# Nanobody mutations against UPF0250 protein BPP0168

Target, UPF0250 protein BPP0168 from Burkholderiales: MHNIPPEESLIEYPSDFPIKVMGKQHPEFAQTLTEVVLQFDPAFDPASVEMRPSKGGNYMGLTFTVRATSREQLDSLYRALHGHPMVSIVL

Starting nanobody, numbered sequentially along the chain: EVQLVESGGGLVQPGGSLTLSCAASGFTVSTLSMAWYRQAPGKKRELVAYIWTSGRTHYMKSVKGRFTISRDNAKNSVYLQMNSLRAEDTAVYYCAAIDYGRGRAYWGQGTLVTVSS

Here is the predicted structure of the unmutated complex.
Amino acid sequence: MHNIPPEESLIEYPSDFPIKVMGKQHPEFAQTLTEVVLQFDPAFDPASVEMRPSKGGNYMGLTFTVRATSREQLDSLYRALHGHPMVSIVL
Amino acid sequence: EVQLVESGGGLVQPGGSLTLSCAASGFTVSTLSMAWYRQAPGKKRELVAYIWTSGRTHYMKSVKGRFTISRDNAKNSVYLQMNSLRAEDTAVYYCAAIDYGRGRAYWGQGTLVTVSS
């Protein structure tokens, strides 16, 4: 579980919390992961997703700035992203 | 050039219905995720309804069961059917197309919906 944010971090709730996700380039990558984020933050703005292709173009980085409302909600979102088959790294 | 043109806004009484339309040009609506957003005066823009390229949908909690997003590929258009309207639904409604492949979103000009007695 080494890409989940440290539990000892002092996160104030509610807050806007950036989550970075990396995976191989795929046409459905951002849409699929946005669907996951919406399950945990239903008011998340899909137009706000930041996208950064890797230098070689083989990977895509996404940043989801979510409204984190509790540690339990944030941990659940991280687990869903980390366990997703399209995701290589969650930061 | 991608363009989105909303229509169908207007004044309606509480409990009434409206259908918003979004005519798209420069792309095929089934190839991008499409959404309706709204913005009331002095408030942040908020997602109302979202339709994925697969046809799956998502709604904000306060409109679920009352609003329906749909798409008509033959007319290259997206719709928002709004039923059981409430005063808090008063806002400018925007159609958006989200192109994750190119990392950008396209916005219409907005159409005003006013729900008032």

All structures and binding changes here are computed predictions, not measurements.

## Step 1: Arg56Tyr

Q: Would you expect Arg56Tyr, in CDR2, to improve, impair or maintain binding?

A: Predicted binding is maintained. Arginine forms a salt bridge with the target's Glu35, while tyrosine rests against that residue. Packing may make up for the lost charge pair, so a positive charge seems optional here. The starting nanobody remains the working design.

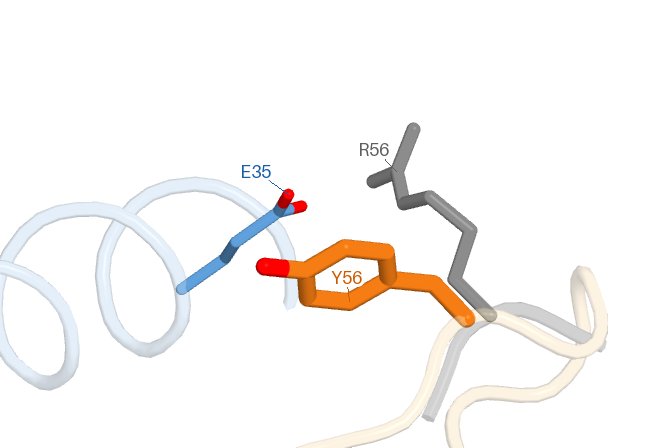
Arg56Tyr beside the target's Glu35, with the old side chain in gray, the new one in orange and the target residue in blue. Here and below, any dashes link polar atoms that lie close in one sampled model; only those that persist from model to model count as bonds in the text.

## Step 2: Tyr100Ala

Q: Can you tell whether Tyr100Ala, in CDR3, compromises binding?

A: Yes, predicted binding suffers badly. Tyrosine lies against the target's Ala30, Gln31, Val49 and Met51 and hydrogen-bonds to its Pro46 backbone. With alanine, the nanobody cannot be placed reliably on the target. A methyl group offers neither the broad surface nor the hydroxyl, which probably explains the loss. Tyr100 stays.

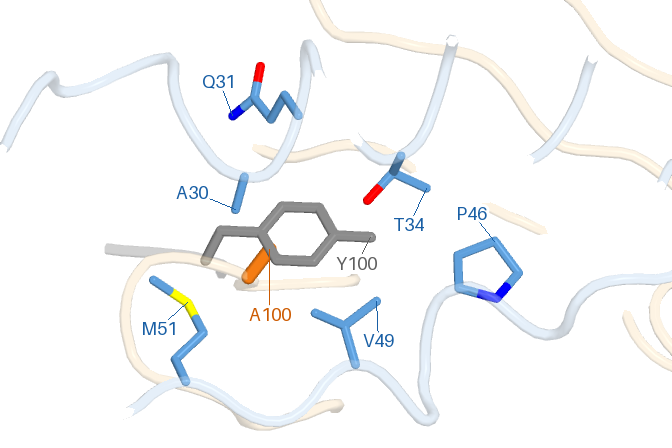
Tyr100Ala with the target's Ala30, Gln31, Thr34, Pro46, Val49 and Met51.

## Step 3: Ser33Pro

Q: Does Ser33Pro, in CDR1, reduce affinity for the target?

A: No, predicted affinity increases. Serine hydrogen-bonds to the target's Gln31, whereas proline packs against it. The binder's Thr53 gains packing and a backbone hydrogen bond with that glutamine, and its Tyr100 gains a hydrogen bond to the target's Thr34. Proline's rigidity may settle the neighbouring loops into a closer fit. Pro33 joins the working design.

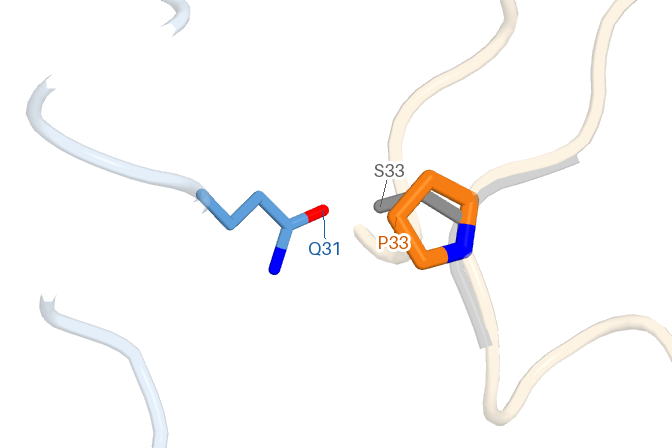
Ser33Pro beside the target's Gln31.

## Step 4: Thr53Ile

Q: Is Thr53Ile, in CDR2, likely to help binding, hurt it or leave it alone?

A: It is predicted to hurt. Threonine holds the target's Gln31 through hydrogen bonds and packing, but isoleucine only grazes it. The binder's Pro33 also loses its packing there, although its Trp52 gains a hydrogen bond to the target's Glu35. A small hydroxyl-bearing side chain seems to suit the glutamine's amide better than a larger hydrocarbon. Thr53 stays.

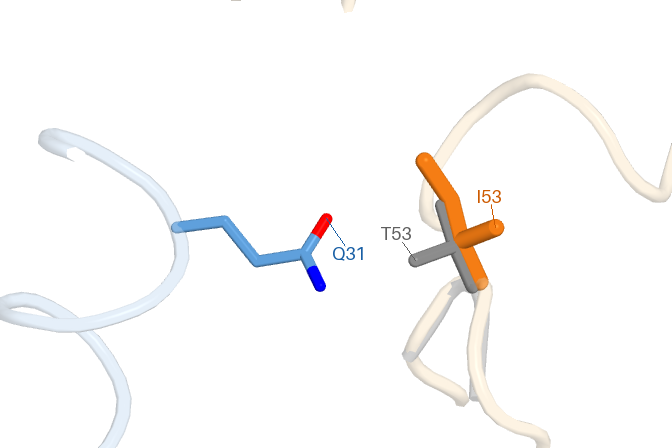
Thr53Ile beside the target's Gln31.

## Step 5: Pro33Thr

Q: Does Pro33Thr, in CDR1, compromise binding?

A: Yes, the predicted loss is large. Proline sits against the target's Gln31, and with threonine no dependable bound arrangement emerges. Serine is tolerated in the starting design, so the trouble may be threonine's branched shape rather than its hydroxyl. The working design keeps Pro33.

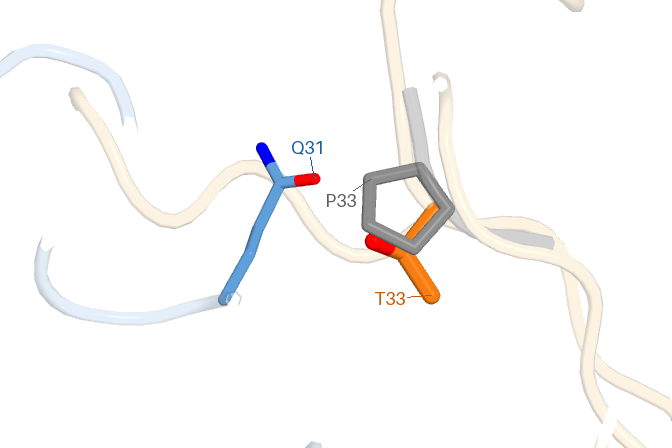
Pro33Thr beside the target's Gln31.

## Step 6: Tyr50His + Thr53Ser

Q: Does Tyr50His + Thr53Ser, both in CDR2, lower affinity?

A: Yes, computed affinity falls sharply. Beforehand, the binder's Tyr50 leans on the target's Pro46, and its Thr53 packs and hydrogen-bonds with the target's Gln31. Afterwards, the complex is too uncertain to read. Both replacements remove nonpolar surface, which may matter, but their effects cannot be separated. Neither is kept.

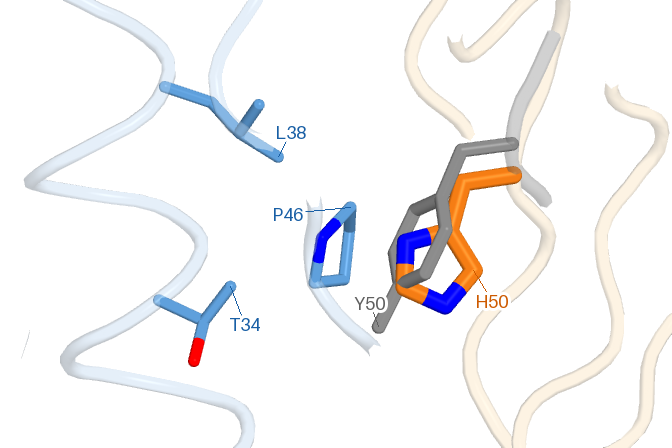
Tyr50His with the target's Thr34, Leu38 and Pro46.

## Step 7: Arg56His + Gly103Asp

Q: Will Arg56His + Gly103Asp, in CDR2 and CDR3, improve, impair or maintain binding?

A: The pair impairs modelled binding. Arginine's salt bridge to the target's Glu35 gives way to a faint histidine contact. Glycine only brushes the target's Met51, while aspartate brushes its Val49, Glu50 and Met51. Since step 1 tolerates losing the salt bridge, the cost may come from histidine's poor packing or from placing an acid near the target's Glu50. The working design is unchanged.

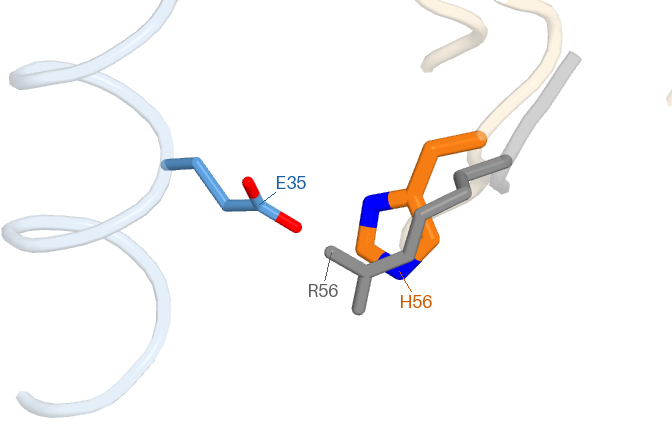
Arg56His beside the target's Glu35.

## Step 8: Thr53Ala + Arg56Leu

Q: Would you say Thr53Ala + Arg56Leu, both in CDR2, compromises binding?

A: Yes, severely, according to the prediction. Threonine and arginine make polar contacts with Gln31 and Glu35 on a target helix, and the variant finds no trustworthy position on the target. Neither new side chain can form hydrogen bonds. Step 4 makes the lost threonine a plausible cause, though leucine may contribute too. Both mutations are dropped.

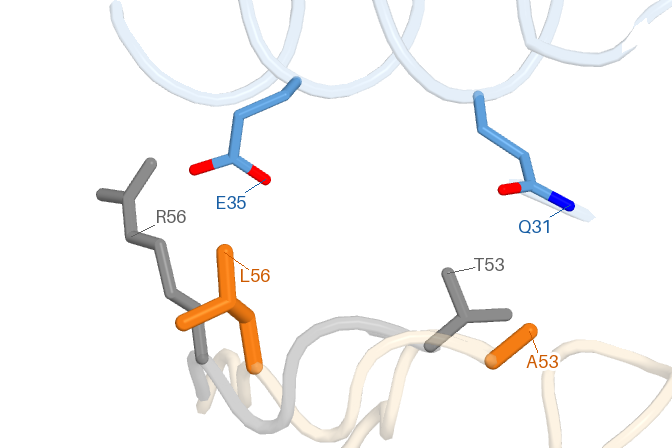
Thr53Ala + Arg56Leu with the target's Gln31 and Glu35.

## Step 9: Trp52Glu

Q: Does Trp52Glu, in CDR2, reduce affinity?

A: No, predicted affinity holds about steady. Tryptophan covers the target's Gln31, Glu35 and Leu38. Glutamate still packs against the first two but brings its negative charge close to that of Glu35. The binder's Tyr100 also loses its hydrogen bond to the target's Pro46 backbone. These changes look unfavourable, so the contacts do not explain the result. The working design keeps Trp52.

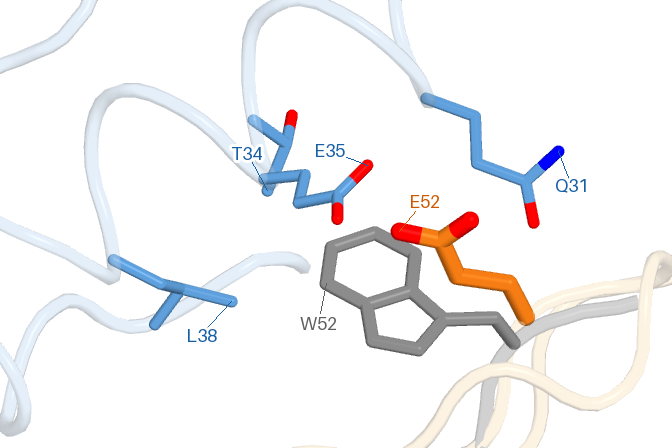
Trp52Glu with the target's Gln31, Thr34, Glu35 and Leu38.

## Step 10: Trp52Phe

Q: Should Trp52Phe, at the same position, strengthen, weaken or preserve binding?

A: It is predicted to strengthen it. Phenylalanine keeps tryptophan's packing against the target's Gln31 and Glu35 and gives up Leu38. The smaller ring may fit the helix surface more comfortably, though no new contact accounts for the gain. Phe52 is carried forward.

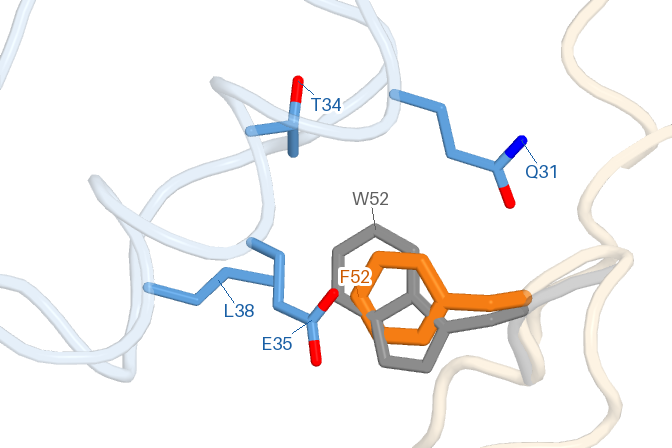
Trp52Phe with the target's Gln31, Thr34, Glu35 and Leu38.

## Step 11: Ile98Glu

Q: Can you tell whether Ile98Glu, in CDR3, compromises binding?

A: Yes, modelled binding weakens. Both side chains lie against the target's Pro46 and Ala47, and the variant even gains a salt bridge between the binder's Arg45 and the target's Asp45. The likely cost is pressing a charged group onto a nonpolar patch, where it gives up contact with water. Ile98 stays.

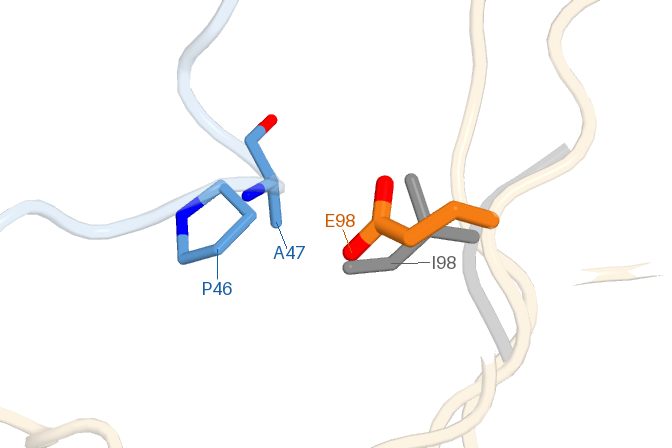
Ile98Glu with the target's Pro46 and Ala47.

## Step 12: Gly103Ala + Ala105Ser

Q: Does Gly103Ala + Ala105Ser, both in CDR3, lower affinity?

A: No, computed affinity rises. Binder position 103 has no lasting contact with the target before or after, and position 105 merely skims the target's Ala47 in both forms. The contacts offer no explanation. A change in loop shape or flexibility is possible, but neither mutation can take the credit alone. Both enter the working design.

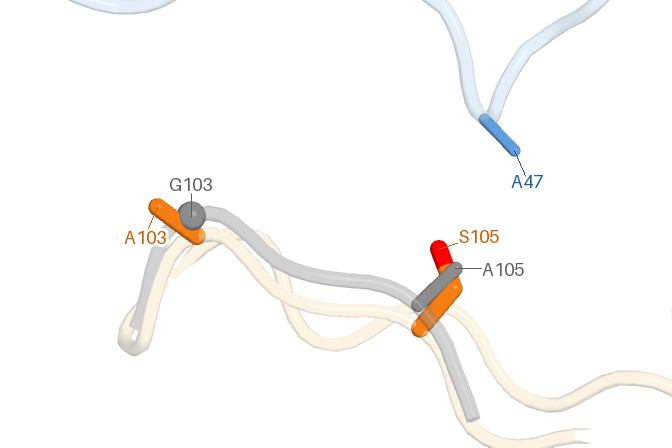
Gly103Ala + Ala105Ser with the target's Ala47.

## Step 13: His58Phe

Q: Would you expect His58Phe, in CDR2, to improve, impair or maintain binding?

A: Predicted binding is impaired. Both rings pack against the target's Leu38 and Pro42, but only histidine hydrogen-bonds to the backbone of that proline. With packing preserved, the missing ring nitrogen donor is the likeliest cause. His58 stays.

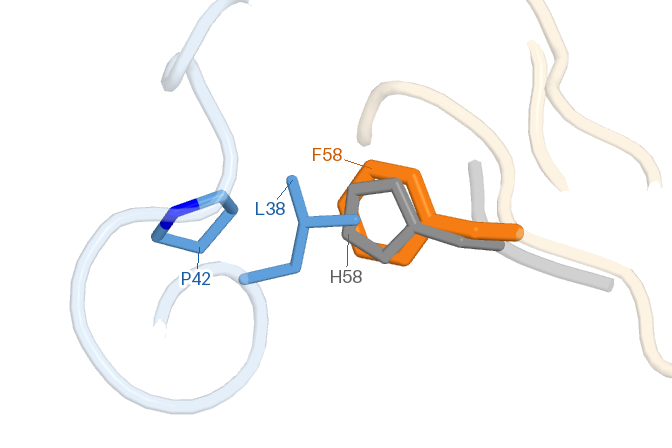
His58Phe with the target's Leu38 and Pro42.

## Step 14: Arg56Lys + Ala103Ser

Q: Does Arg56Lys + Ala103Ser, in CDR2 and CDR3, compromise binding?

A: No, binding is predicted to stay about the same. Lysine retains the salt bridge to the target's Glu35 and also packs against it. Serine lightly touches the target's Met51, where alanine has no persistent contact. Both mutations are conservative, which fits the outcome, and neither is carried forward.

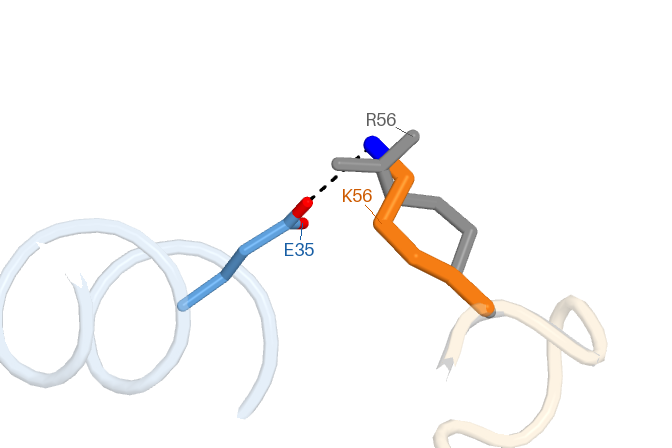
Arg56Lys beside the target's Glu35.

## Step 15: Tyr50Ile

Q: Does Tyr50Ile, in CDR2, reduce affinity?

A: No, predicted affinity increases. Isoleucine rests on the target's Pro46 as tyrosine does, and the binder's Phe52 now reaches the target's Leu38. A compact hydrocarbon suits the proline ring and may leave the nearby phenylalanine room to settle. Ile50 joins the working design.

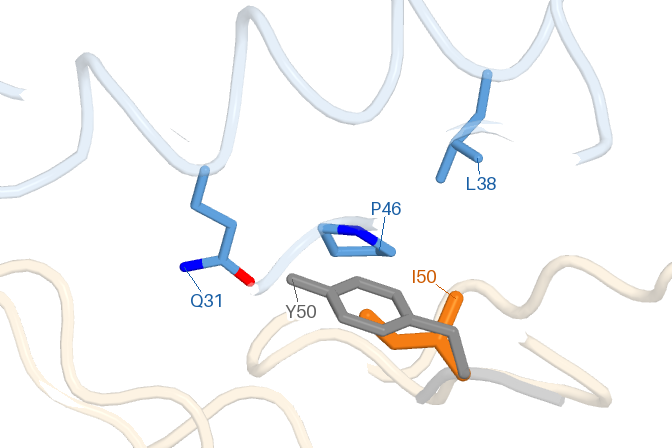
Tyr50Ile with the target's Gln31, Leu38 and Pro46.

## Step 16: Ile50Tyr + Tyr100Trp

Q: Will Ile50Tyr + Tyr100Trp, in CDR2 and CDR3, help binding, hurt it or leave it alone?

A: The pair is predicted to hurt it greatly. The restored tyrosine still meets the target's Pro46, but the binder's Phe52 loses the target's Leu38, undoing step 15. Tryptophan covers much the same patch as the binder's Tyr100, yet only packs against the target's Thr34 and Pro46 where tyrosine makes hydrogen bonds. Losing those bonds probably adds to the cost of the reversal. Neither mutation is kept.

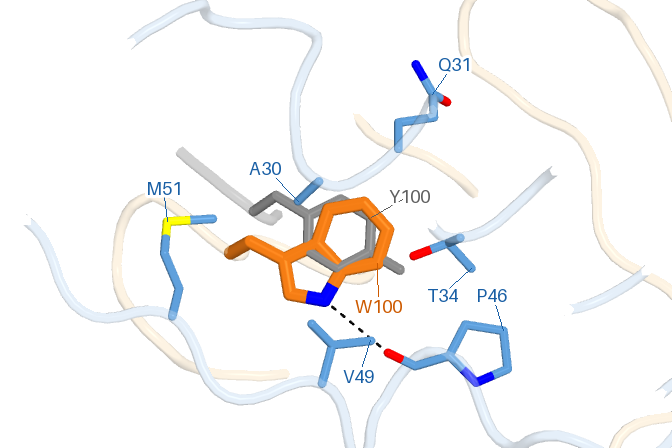
Tyr100Trp with the target's Ala30, Gln31, Thr34, Pro46, Val49 and Met51.

## What this target wants from a binder

The best design of the series carries Ser33Pro + Tyr50Ile + Trp52Phe + Gly103Ala + Ala105Ser. Its interface is confidently modelled, and its predicted binding is far better than that of the start.

Final sequence: EVQLVESGGGLVQPGGSLTLSCAASGFTVSTLPMAWYRQAPGKKRELVAIIFTSGRTHYMKSVKGRFTISRDNAKNSVYLQMNSLRAEDTAVYYCAAIDYGRARSYWGQGTLVTVSS

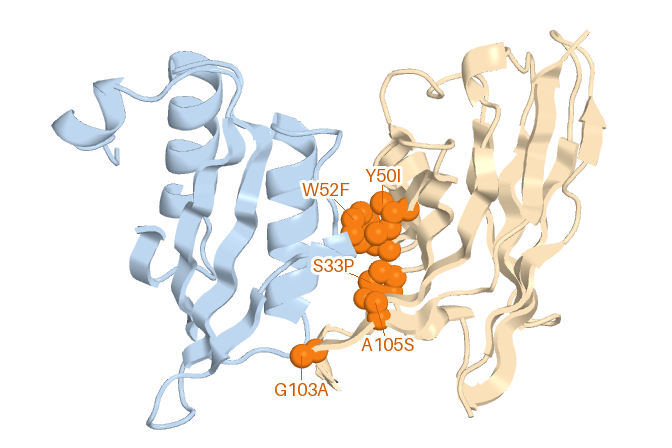
The whole final complex, with the target in pale blue, the binder in pale orange and the side chains that differ from the start as orange spheres.

Along the target helix bearing Gln31, Glu35 and Leu38, the predictions favor a binder with rigid proline at 33, a modest aromatic ring at 52 and hydrogen-bonding threonine at 53. Binder position 56 can meet Glu35 with either a positive charge or tyrosine packing.

Around the target's Pro46 and Ala47, they favor aliphatic side chains at binder positions 50 and 98. The framework's Leu47 adds packing and its Tyr37 hydrogen-bonds to the target's Asp45 and Ala47 backbone, though neither is varied here. At binder positions 58 and 100, they favor histidine and tyrosine, rings that both pack and donate a hydrogen bond to the target's backbone. The binder's Ala103 and Ser105 are favored as a pair, for reasons that remain unclear.

In the binder, the predictions argue against threonine at 33, a larger hydrocarbon at 53, an acid at 98, and replacements that give up the hydrogen bonds at 58 or 100.